A tyrosine sits on a helix of this target, a thioredoxin-like protein from Lachnospiraceae, with an aspartate right beside it. Together they offer an aromatic ring and a negative charge, next to a sheet that carries both greasy and polar side chains. The binder here was a nanobody of 126 residues. Every structure and outcome below was predicted by computer, and none was tested in an assay.

Target sequence: MQVTLIVLFAHWCPKCNMMMPVVDEIEEVYKEQLEVVRIDIEKETEIAKDYSIQIVPTFVIMKQGNEVMRMAGIIGEEILKKRIETVIGK

Starting nanobody: QVQLVESGGGLVQAGGSLRLSCAVSGRISNVLAIGWFRQAPGKEREFVATIILIRNRPLYADSVKGRFTISRDTAKNMVFLQMNSLKIEDTALYYCAVKGLRSRGRSESADGYTYWGQGTQVTVSS

This is the structural model for those sequences.
């Protein structure tokens, strides 16, 4: 697997909670082509600095060790799927 | 699952320069940072520099700022440490290391790094 979806979230974040079912569906649909990594920014105060994020939820797609796409906030399931498919080459 | 191979160490006079290389192979999609640490005999391993793959953001230890530059060849998954104005206290075994996406340590702390190379020796003579 050379493609990773990174989801940066916090438990206090309503938008994050709304997006988790969408992330769960994406993980299931693309389980052979995509790794999903969920990062709770409250567990490590320096994590936001490492990912250069301002808000949550933030979605970062890494391909072959490179950031190729970044999205934030509420994103429709079909839009997120299409963007992921562009990266994995579907 | 990540493998690291350092090169470029050697003997150099104080004031001189060296360039270290780190080749990173394996499952690189799960890497957050690739960094350099060093260890002199009888001392603890010390942070030198790291590059965070998210937007290729470099971080440096205060002791090397302005003298060392970390850079990355994104196409080849190579990381370089350009070391200028070398001092005798820079003498150490230099390790390349990888911090994973799920690692909780700071990027300036060895505790956050899970994969390590075998090291390349840098010796600075007077």
């Amino acid at each position: 697997m050379q493609v990773t979806l990174i989801v940066l979230f916090a438990h206090w974040c309503p938008k994050c909670n709304m997006m988790m079912p969408v992330v769960d569906e994406i993980e299931e649909v693309y389980k052979e082509q995509l790794e999903v990594v969920r990062i709770d920014i409250e567990k490590e105060t320096e994590i936001a600095k490492d990912y250069s994020i301002q808000i949550v939820p933030t979605f970062v797609i890494m391909k072959q060790g490179n950031e190729v796409m970044r999205m934030a906030g509420i994103i429709g399931e079909e839009i997120l799927k299409k963007r992921i498919e562009t990266v994995i080459g579907k | 699952q990540v493998q690291l191979v350092e090169s470029g160490g050697g003997l150099v006079q104080a004031g001189g320069s060296l360039r270290l290389s780190c080749a990173v192979s394996g499952r690189i999609s799960n890497v957050l940072a690739i960094g350099w640490f060093r260890q002199a005999p009888g001392k603890e391993r010390e942070f030198v520099a790291t590059i965070i793959l998210i937007r290729n953001r470099p971080l440096y230890a205060d002791s090397v700022k302005g003298r060392f530059t970390i850079s990355r060849d994104t196409a080849k998954n190579m990381v370089f440490l350009q070391m200028n104005s070398l001092k005798i206290e820079d003498t150490a075994l230099y390790y390349c290391a990888v911090k994973g996406l799920r690692s909780r340590g700071r990027s300036e702390s060895a505790d956050g790094y899970t994969y390590w190379g075998q090291g390349t020796q840098v010796t600075v003579s007077s």

Residues are numbered sequentially along each chain, not by an antibody scheme. At the start, the nanobody's Leu32 (CDR1), Ile54 (CDR2) and Leu101 (CDR3) gathered around that tyrosine, the target's Tyr51. Its Arg57 and Lys99 formed salt bridges with the neighbouring Asp50.

A script chose the changes, all of them in the nanobody. Each trial was built on and compared with the reference, meaning the best design up to that point.

## Trial 1: positions 57, 101 and 102

Changing arginine 57 to lysine in CDR2, with leucine 101 to glycine and arginine 102 to phenylalanine in CDR3, gave a far poorer predicted binder. The arginines had formed salt bridges with target Asp50 and Glu35, respectively, while the leucine lay against Ile6 and Tyr51. The variant could not be placed reliably, perhaps because several anchors were disturbed at once.

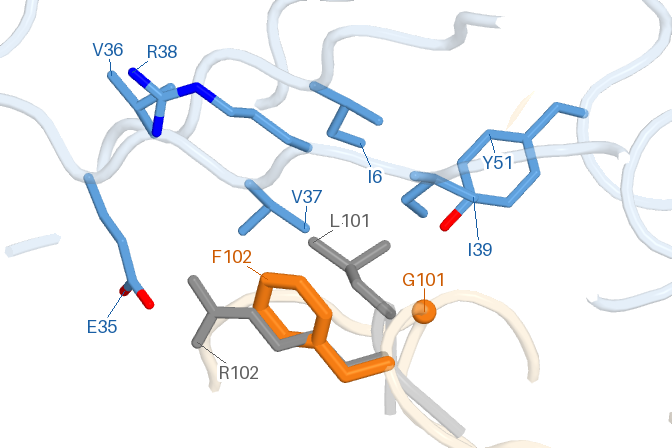
Leucine 101 to glycine and arginine 102 to phenylalanine, overlaid on the earlier pose near target Ile6, Glu35 and Tyr51, with old side chains gray, new ones orange and target residues blue. The close-ups each come from a single predicted structure, whose polar contacts are dashed; only those that persist from model to model count as bonds in the text.

## Trial 2: positions 29, 32 and 102

Serine 29 to aspartate and leucine 32 to arginine in CDR1, plus arginine 102 to methionine in CDR3, produced a predicted gain and became the reference. Arg32 stayed against target Tyr51, reached Ile47 and formed a salt bridge with Asp50, which leucine could only touch. Met102 gave up the bridge to Glu35 but spread across target Val37, Ile39, Glu44 and Ile47, a largely greasy patch suited to a flexible nonpolar chain.

Asp29 hydrogen-bonded to target Thr4, though it sat near the like-charged Glu35. The individual contributions could not be separated.

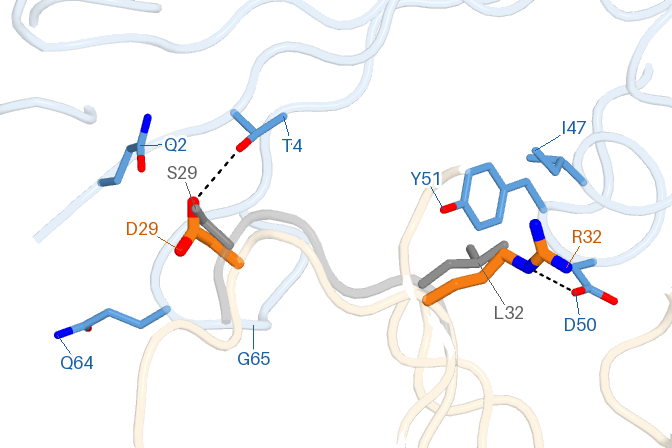
Serine 29 to aspartate and leucine 32 to arginine, with target Gln2, Thr4, Ile47, Asp50 and Tyr51.

## Trial 3: positions 27, 30, 32 and 102

The modelled interaction got much weaker with arginine 27 to glutamine, asparagine 30 to glutamate and arginine 32 to phenylalanine in CDR1, and methionine 102 to valine in CDR3. No dependable pose emerged. The arginines had paired with target Glu35 and Asp50, so removing them while adding an acid probably suited this acidic surface badly. Valine also lacks methionine's reach.

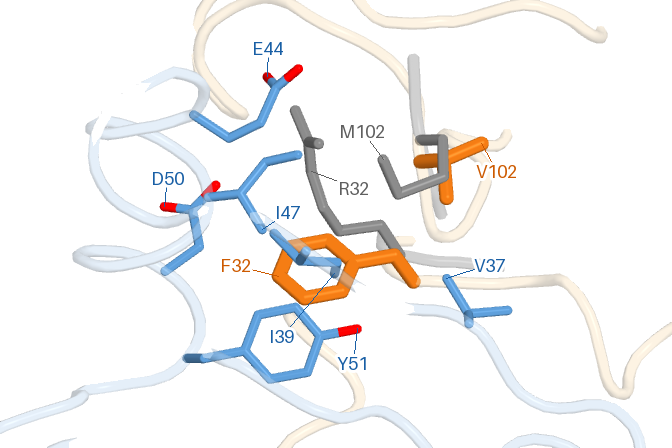
Methionine 102 to valine and arginine 32 to phenylalanine, with target Val37, Ile39, Ile47, Asp50 and Tyr51.

## Trial 4: positions 53 and 102

Leucine 53 to valine in CDR2 and methionine 102 to aspartate in CDR3 were expected to reduce affinity sharply. Leu53 had rested on target Gly65, and Met102 on the patch around Ile39. The variant's placement was uncertain, but an acid among those hydrocarbons, close to target Glu44, is a plausible liability.

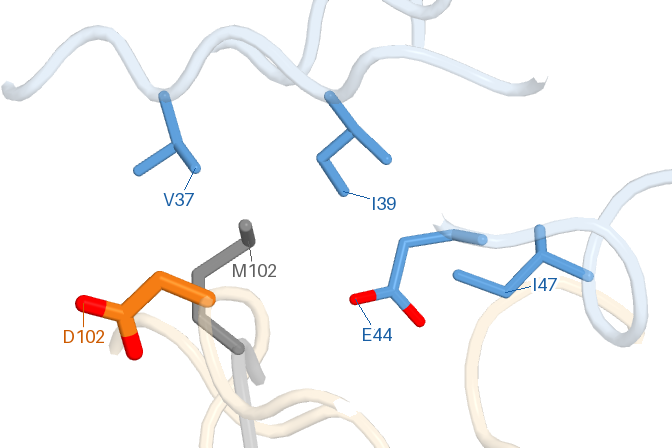
Methionine 102 to aspartate, with target Val37, Ile39, Glu44 and Ile47.

## Trial 5: positions 30 and 100

Asparagine 30 to methionine in CDR1 and glycine 100 to proline in CDR3 made a better predicted binder, and both were carried forward. Asn30 had only grazed target Thr4 and Glu35, whereas the longer methionine settled against them and Val37. Binder Asp29 also lost its unfavorable proximity to Glu35. Position 100 made no lasting contact before or after, though proline may have stiffened the loop.

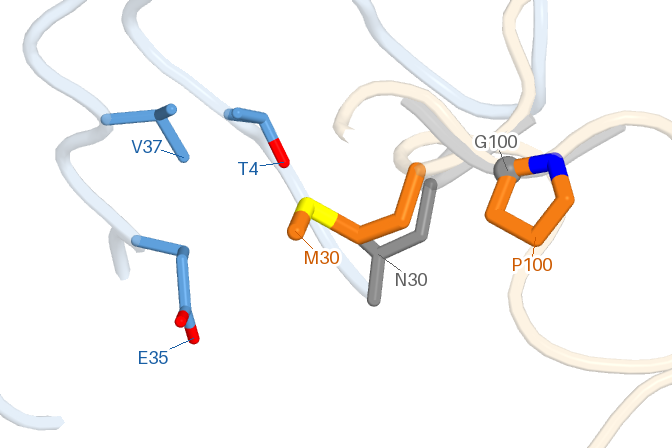
Asparagine 30 to methionine and glycine 100 to proline, with target Thr4, Glu35 and Val37.

## Trial 6: positions 27, 53, 55 and 106

A large predicted loss followed arginine 27 to lysine (CDR1), leucine 53 to isoleucine and arginine 55 to methionine (CDR2), and arginine 106 to methionine (CDR3). Met55 moved onto target Tyr51, giving up arginine's salt bridge with Glu67, and Ile53 only brushed Gly65. Position 27 stayed marginal, while Met106 kept target Glu46 and added Lys49. Binder Arg32 slipped off Tyr51, so the new contacts may have come at the expense of established ones.

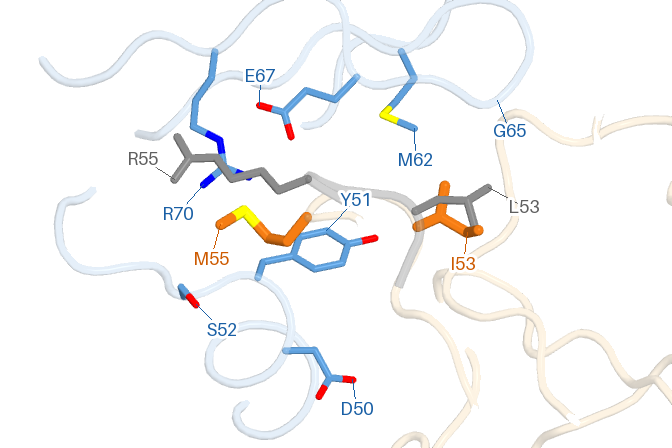
Arginine 55 to methionine and leucine 53 to isoleucine, with target Tyr51, Gly65, Glu67 and Arg70.

## Trial 7: positions 52 and 53

Isoleucine 52 to valine and leucine 53 to phenylalanine, both in CDR2, weakened the modelled interaction. The shorter Val52 kept target Asp50 but no longer reached Tyr51. Phe53 touched Gly65 as leucine had, finding nothing new for its ring, and binder Ile54 lost target Met62. The loop seemed to fit less snugly.

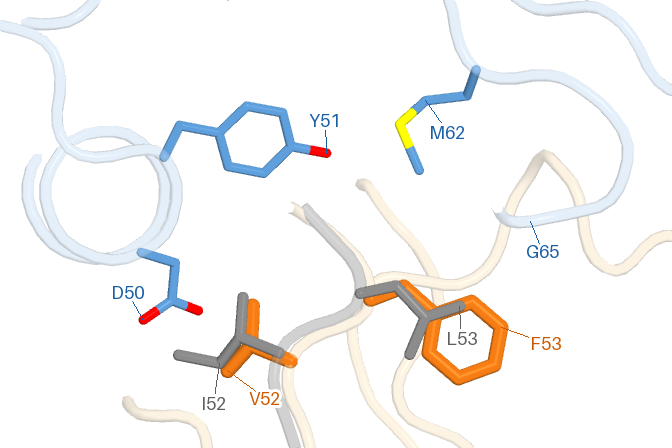
Isoleucine 52 to valine and leucine 53 to phenylalanine, with target Asp50, Tyr51, Met62 and Gly65.

## Trial 8: positions 29, 52, 54 and 55

Predicted affinity fell steeply with aspartate 29 to glycine in CDR1 and, in CDR2, isoleucine 52 to arginine, isoleucine 54 to threonine and arginine 55 to tyrosine. The complex had no trustworthy arrangement. Both isoleucines had touched target Tyr51, with Ile54 also covering Val60 and Met62, a surface that polar replacements probably matched poorly. The side chains that had held target Thr4 and Glu67 were gone too.

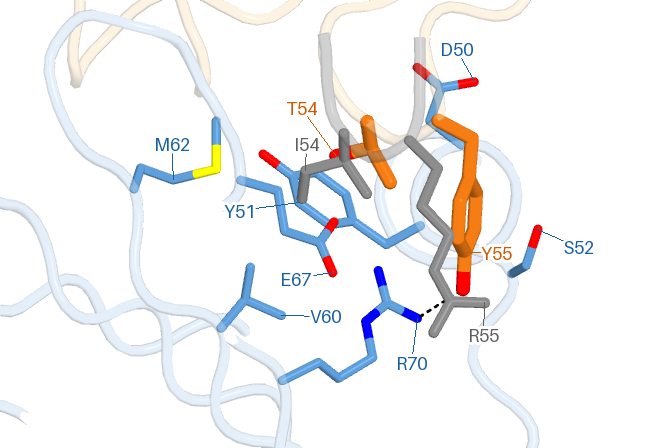
Isoleucine 54 to threonine and arginine 55 to tyrosine, with target Tyr51, Val60, Met62 and Glu67.

## Trial 9: positions 28, 29, 55 and 101

Isoleucine 28 to leucine and aspartate 29 to asparagine (CDR1), arginine 55 to asparagine (CDR2) and leucine 101 to serine (CDR3) yielded a poorer predicted binder. Leu28 left target Gln64 and Gly65 for a backbone hydrogen bond to Gln2. Asn29 added a hydrogen bond to Glu35, and Asn55 traded the Glu67 bridge for one to Asp50's backbone. These bonds apparently did not repay the losses, which included leucine 101's nonpolar cover of target Ile6, Val37 and Tyr51.

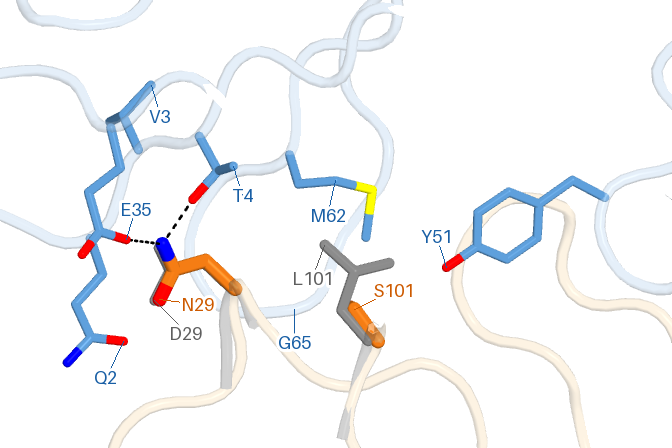
Aspartate 29 to asparagine and leucine 101 to serine, with target Gln2, Thr4, Glu35 and Tyr51.

## Trial 10: positions 27, 32, 55 and 57

With arginine 27 to glycine and arginine 32 to glutamine in CDR1, and arginine 55 to glycine and arginine 57 to tyrosine in CDR2, the predicted loss was severe. Arg32 and Arg57 had bridged to target Asp50, and Arg55 to Glu67. None of the replacements carries a positive charge, which may be why no convincing pose was found.

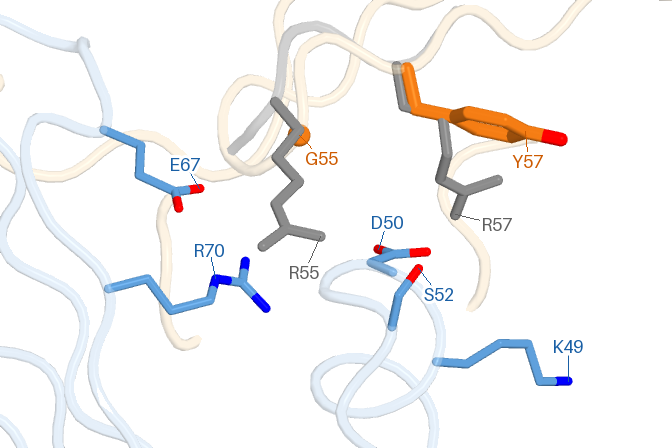
Arginine 57 to tyrosine and arginine 55 to glycine, overlaid on the earlier pose near target Asp50, Glu67 and Arg70.

## Trial 11: positions 32, 105 and 106

Arginine 32 to tryptophan in CDR1, with glycine 105 to serine and arginine 106 to glycine in CDR3, was expected to reduce affinity greatly. Trp32 still lay against target Ile47 and Tyr51 but lost Asp50. Position 105 stayed peripheral, and Gly106 only skimmed Glu46, where arginine had rested. Binder Leu101 lost Tyr51 and Met102 lost Ile39 and Glu44, suggesting that CDR3 had been displaced.

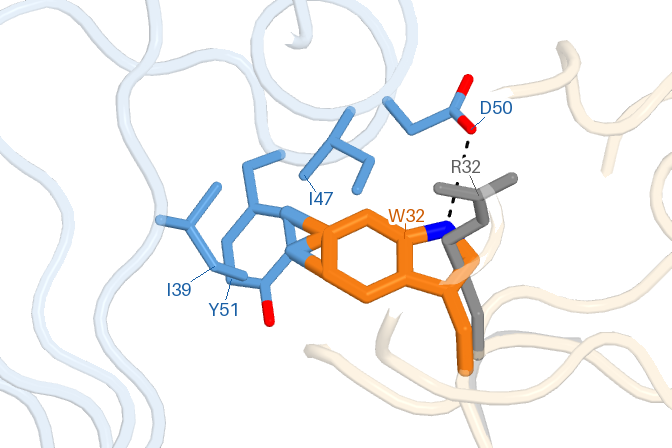
Arginine 32 to tryptophan, with target Ile39, Ile47, Asp50 and Tyr51.

## Trial 12: positions 28, 32 and 55

The modelled interaction weakened greatly after isoleucine 28 to threonine and arginine 32 to tyrosine in CDR1, plus arginine 55 to glycine in CDR2. Thr28 hydrogen-bonded to target Gly65, which isoleucine had simply touched. Tyr32 kept arginine's neighbours but offered Asp50 only a neutral hydrogen bond, and Gly55 could not bridge to Glu67. Binder Arg104 gained a salt bridge with target Glu44, yet Leu101 and Met102 again shed contacts, perhaps crowded by the ring.

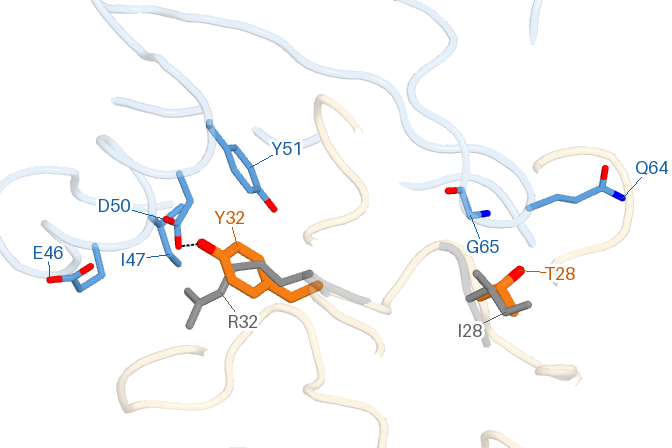
Arginine 32 to tyrosine and isoleucine 28 to threonine, with target Ile47, Asp50, Tyr51 and Gly65.

## Trial 13: positions 27 and 55

Arginine 27 to tyrosine in CDR1 and arginine 55 to isoleucine in CDR2 made a much poorer predicted binder, with no well-defined pose. Arg27 had been marginal, whereas Arg55 had paired with target Glu67 and lain along Arg70 despite their shared charge. That makes position 55 the likelier cause, without proving it.

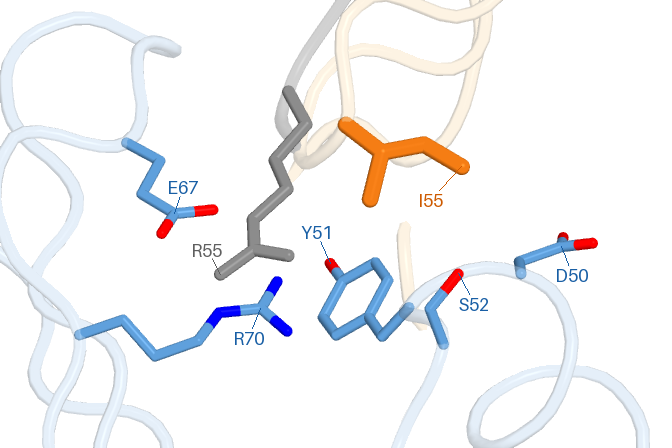
Arginine 55 to isoleucine, with target Tyr51, Glu67 and Arg70.

## Trial 14: positions 52, 53, 54 and 106

A predicted loss came from isoleucine 52 to valine, leucine 53 to isoleucine and isoleucine 54 to glutamine in CDR2, with arginine 106 to lysine in CDR3. Val52 again missed target Tyr51, while positions 53 and 106 loosened on Gly65 and Glu46, respectively. Gln54 left the greasy Val60 and Met62 and hydrogen-bonded to Glu67, which lost its bridge to binder Arg55. The polar newcomer may have competed with its own neighbour.

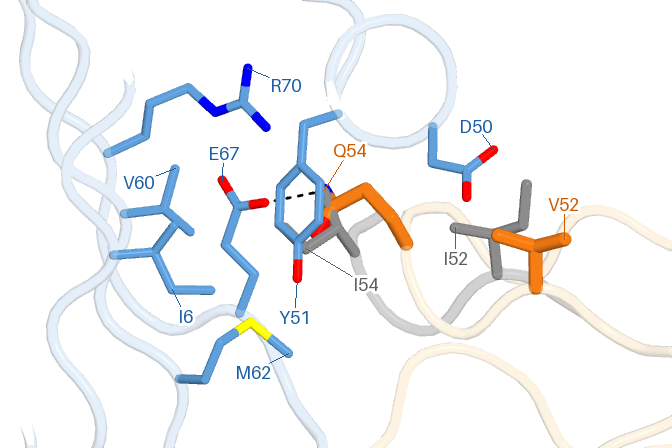
Isoleucine 54 to glutamine and isoleucine 52 to valine, with target Tyr51, Val60, Met62 and Glu67.

## Trial 15: positions 29, 54, 101 and 107

Aspartate 29 to proline (CDR1), isoleucine 54 to lysine (CDR2), and leucine 101 to isoleucine and serine 107 to proline (CDR3) brought a steep drop in predicted affinity. The variant's position on the target remained unresolved. Proline cannot reproduce the side-chain hydrogen bonds Asp29 and Ser107 had made to target Thr4 and Asp50. Lysine put a charge where nonpolar contact had been, and isoleucine reshaped the side chain facing target Ile6.

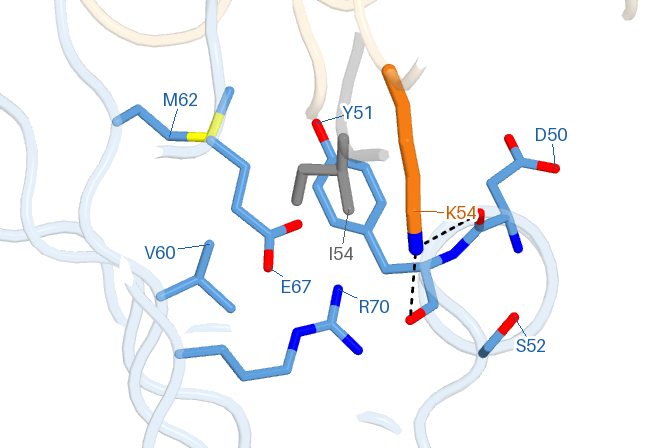
Isoleucine 54 to lysine, with target Tyr51, Val60 and Met62.

## Trial 16: positions 27, 28, 29 and 54

Arginine 27 to lysine, isoleucine 28 to leucine and aspartate 29 to tryptophan in CDR1, with isoleucine 54 to valine in CDR2, were expected to enhance affinity. This design became the reference. Where aspartate had met only target Gln2 and Thr4, Trp29 lay along Met1, Gln2 and Val3, hydrogen-bonding to Met1's backbone and, through its own backbone, to Thr4.

That broad contact is the likeliest explanation, since much else loosened. Lys27 had no stable partner, Leu28 only grazed target Gln64 and Gly65, and Val54 kept Tyr51 and Met62 but lost Val60. Binder Leu101 lost Val37 and Tyr51, and Arg55 swapped its Glu67 bridge for a backbone hydrogen bond.

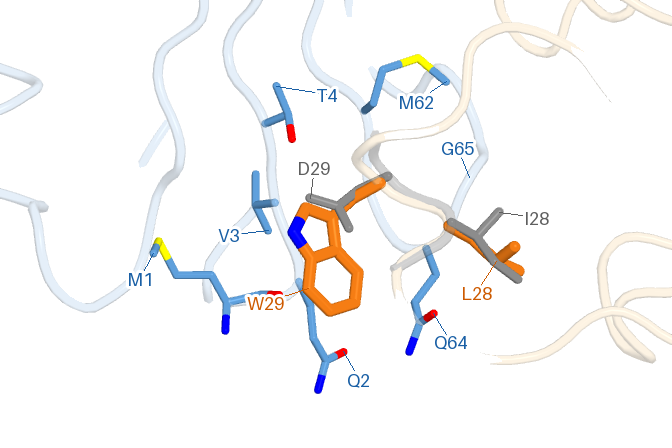
Aspartate 29 to tryptophan and isoleucine 28 to leucine, with target Met1, Gln2, Val3, Thr4 and Gly65.

## Trial 17: positions 54, 55, 59 and 106

Valine 54 to phenylalanine, arginine 55 to valine and leucine 59 to valine in CDR2, plus arginine 106 to threonine in CDR3, left the modelled interaction far weaker. No credible pose was obtained. Phenylalanine may have been too bulky beside target Tyr51 and Met62, and the arginines that had lain against target Arg70 and Glu46 gave way to short side chains. Leu59 had hardly reached Asp50.

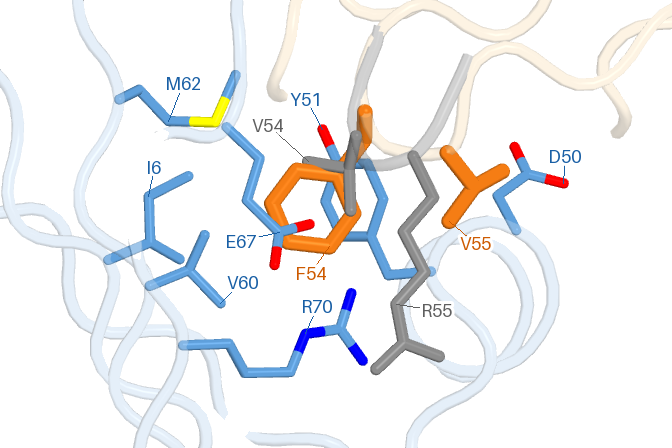
Valine 54 to phenylalanine and arginine 55 to valine, with target Tyr51, Met62, Glu67 and Arg70.

## Trial 18: positions 29 and 53

Tryptophan 29 to aspartate in CDR1 and leucine 53 to phenylalanine in CDR2 gave a poorer predicted binder. Asp29 retained only target Gln2, binder Met30 lost Thr4, and Phe53 again just met Gly65. Binder Arg55 regained its bridge and Leu101 its earlier partners, but that was not enough. This supports a role for the tryptophan, although Phe53 may share the blame.

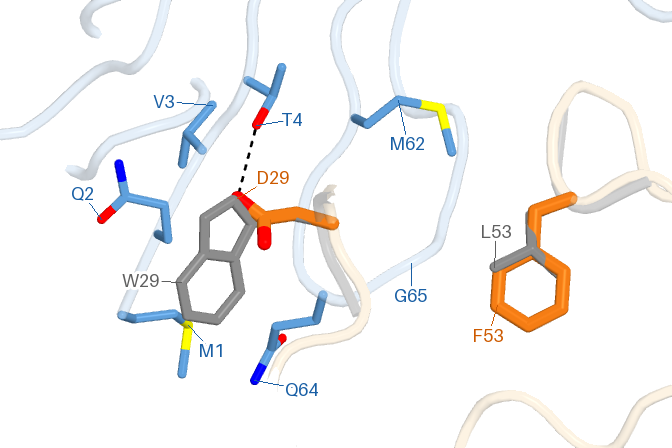
Tryptophan 29 to aspartate and leucine 53 to phenylalanine, with target Met1, Gln2, Val3, Thr4 and Gly65.

## What this target wants

The best design came from trial 16. It was a far better predicted binder than the start, with moderate confidence in its modelled interface, and its new residues were Lys27, Leu28, Trp29, Met30, Arg32, Val54, Pro100 and Met102.

Final nanobody: QVQLVESGGGLVQAGGSLRLSCAVSGKLWMVRAIGWFRQAPGKEREFVATIILVRNRPLYADSVKGRFTISRDTAKNMVFLQMNSLKIEDTALYYCAVKPLMSRGRSESADGYTYWGQGTQVTVSS

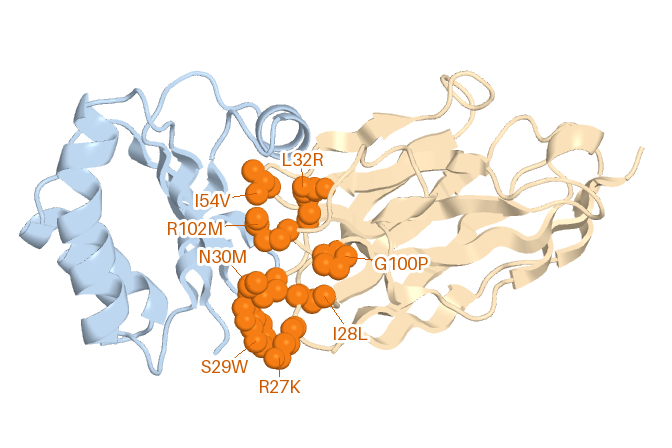
The final complex, with the target pale blue, the binder pale orange and side chains that differ from the start as orange spheres.

Because changes always came in groups, each preference is an inference. The predictions favor arginine at binder position 32, where it can both lie against target Tyr51 and pair with Asp50, supported by Arg57 and Ser107. They favor a broad aromatic at 29 along the target's N-terminus, and flexible methionines at 30 and 102 over the surface around Val37. Modest aliphatic side chains suit 52 to 54, facing target Tyr51, Met62 and Gly65, as leucine suits 101 against Ile6. Arginine is favored at 55, by target Glu67 and Arg70, and at 106, by Glu46.

The predictions argue against aromatics at 32, polar or bulky residues at 54, and short or charged ones at 102. Above all, they discourage stripping positive charge from the positions facing this acidic site, or trading nonpolar contact for extra hydrogen bonds.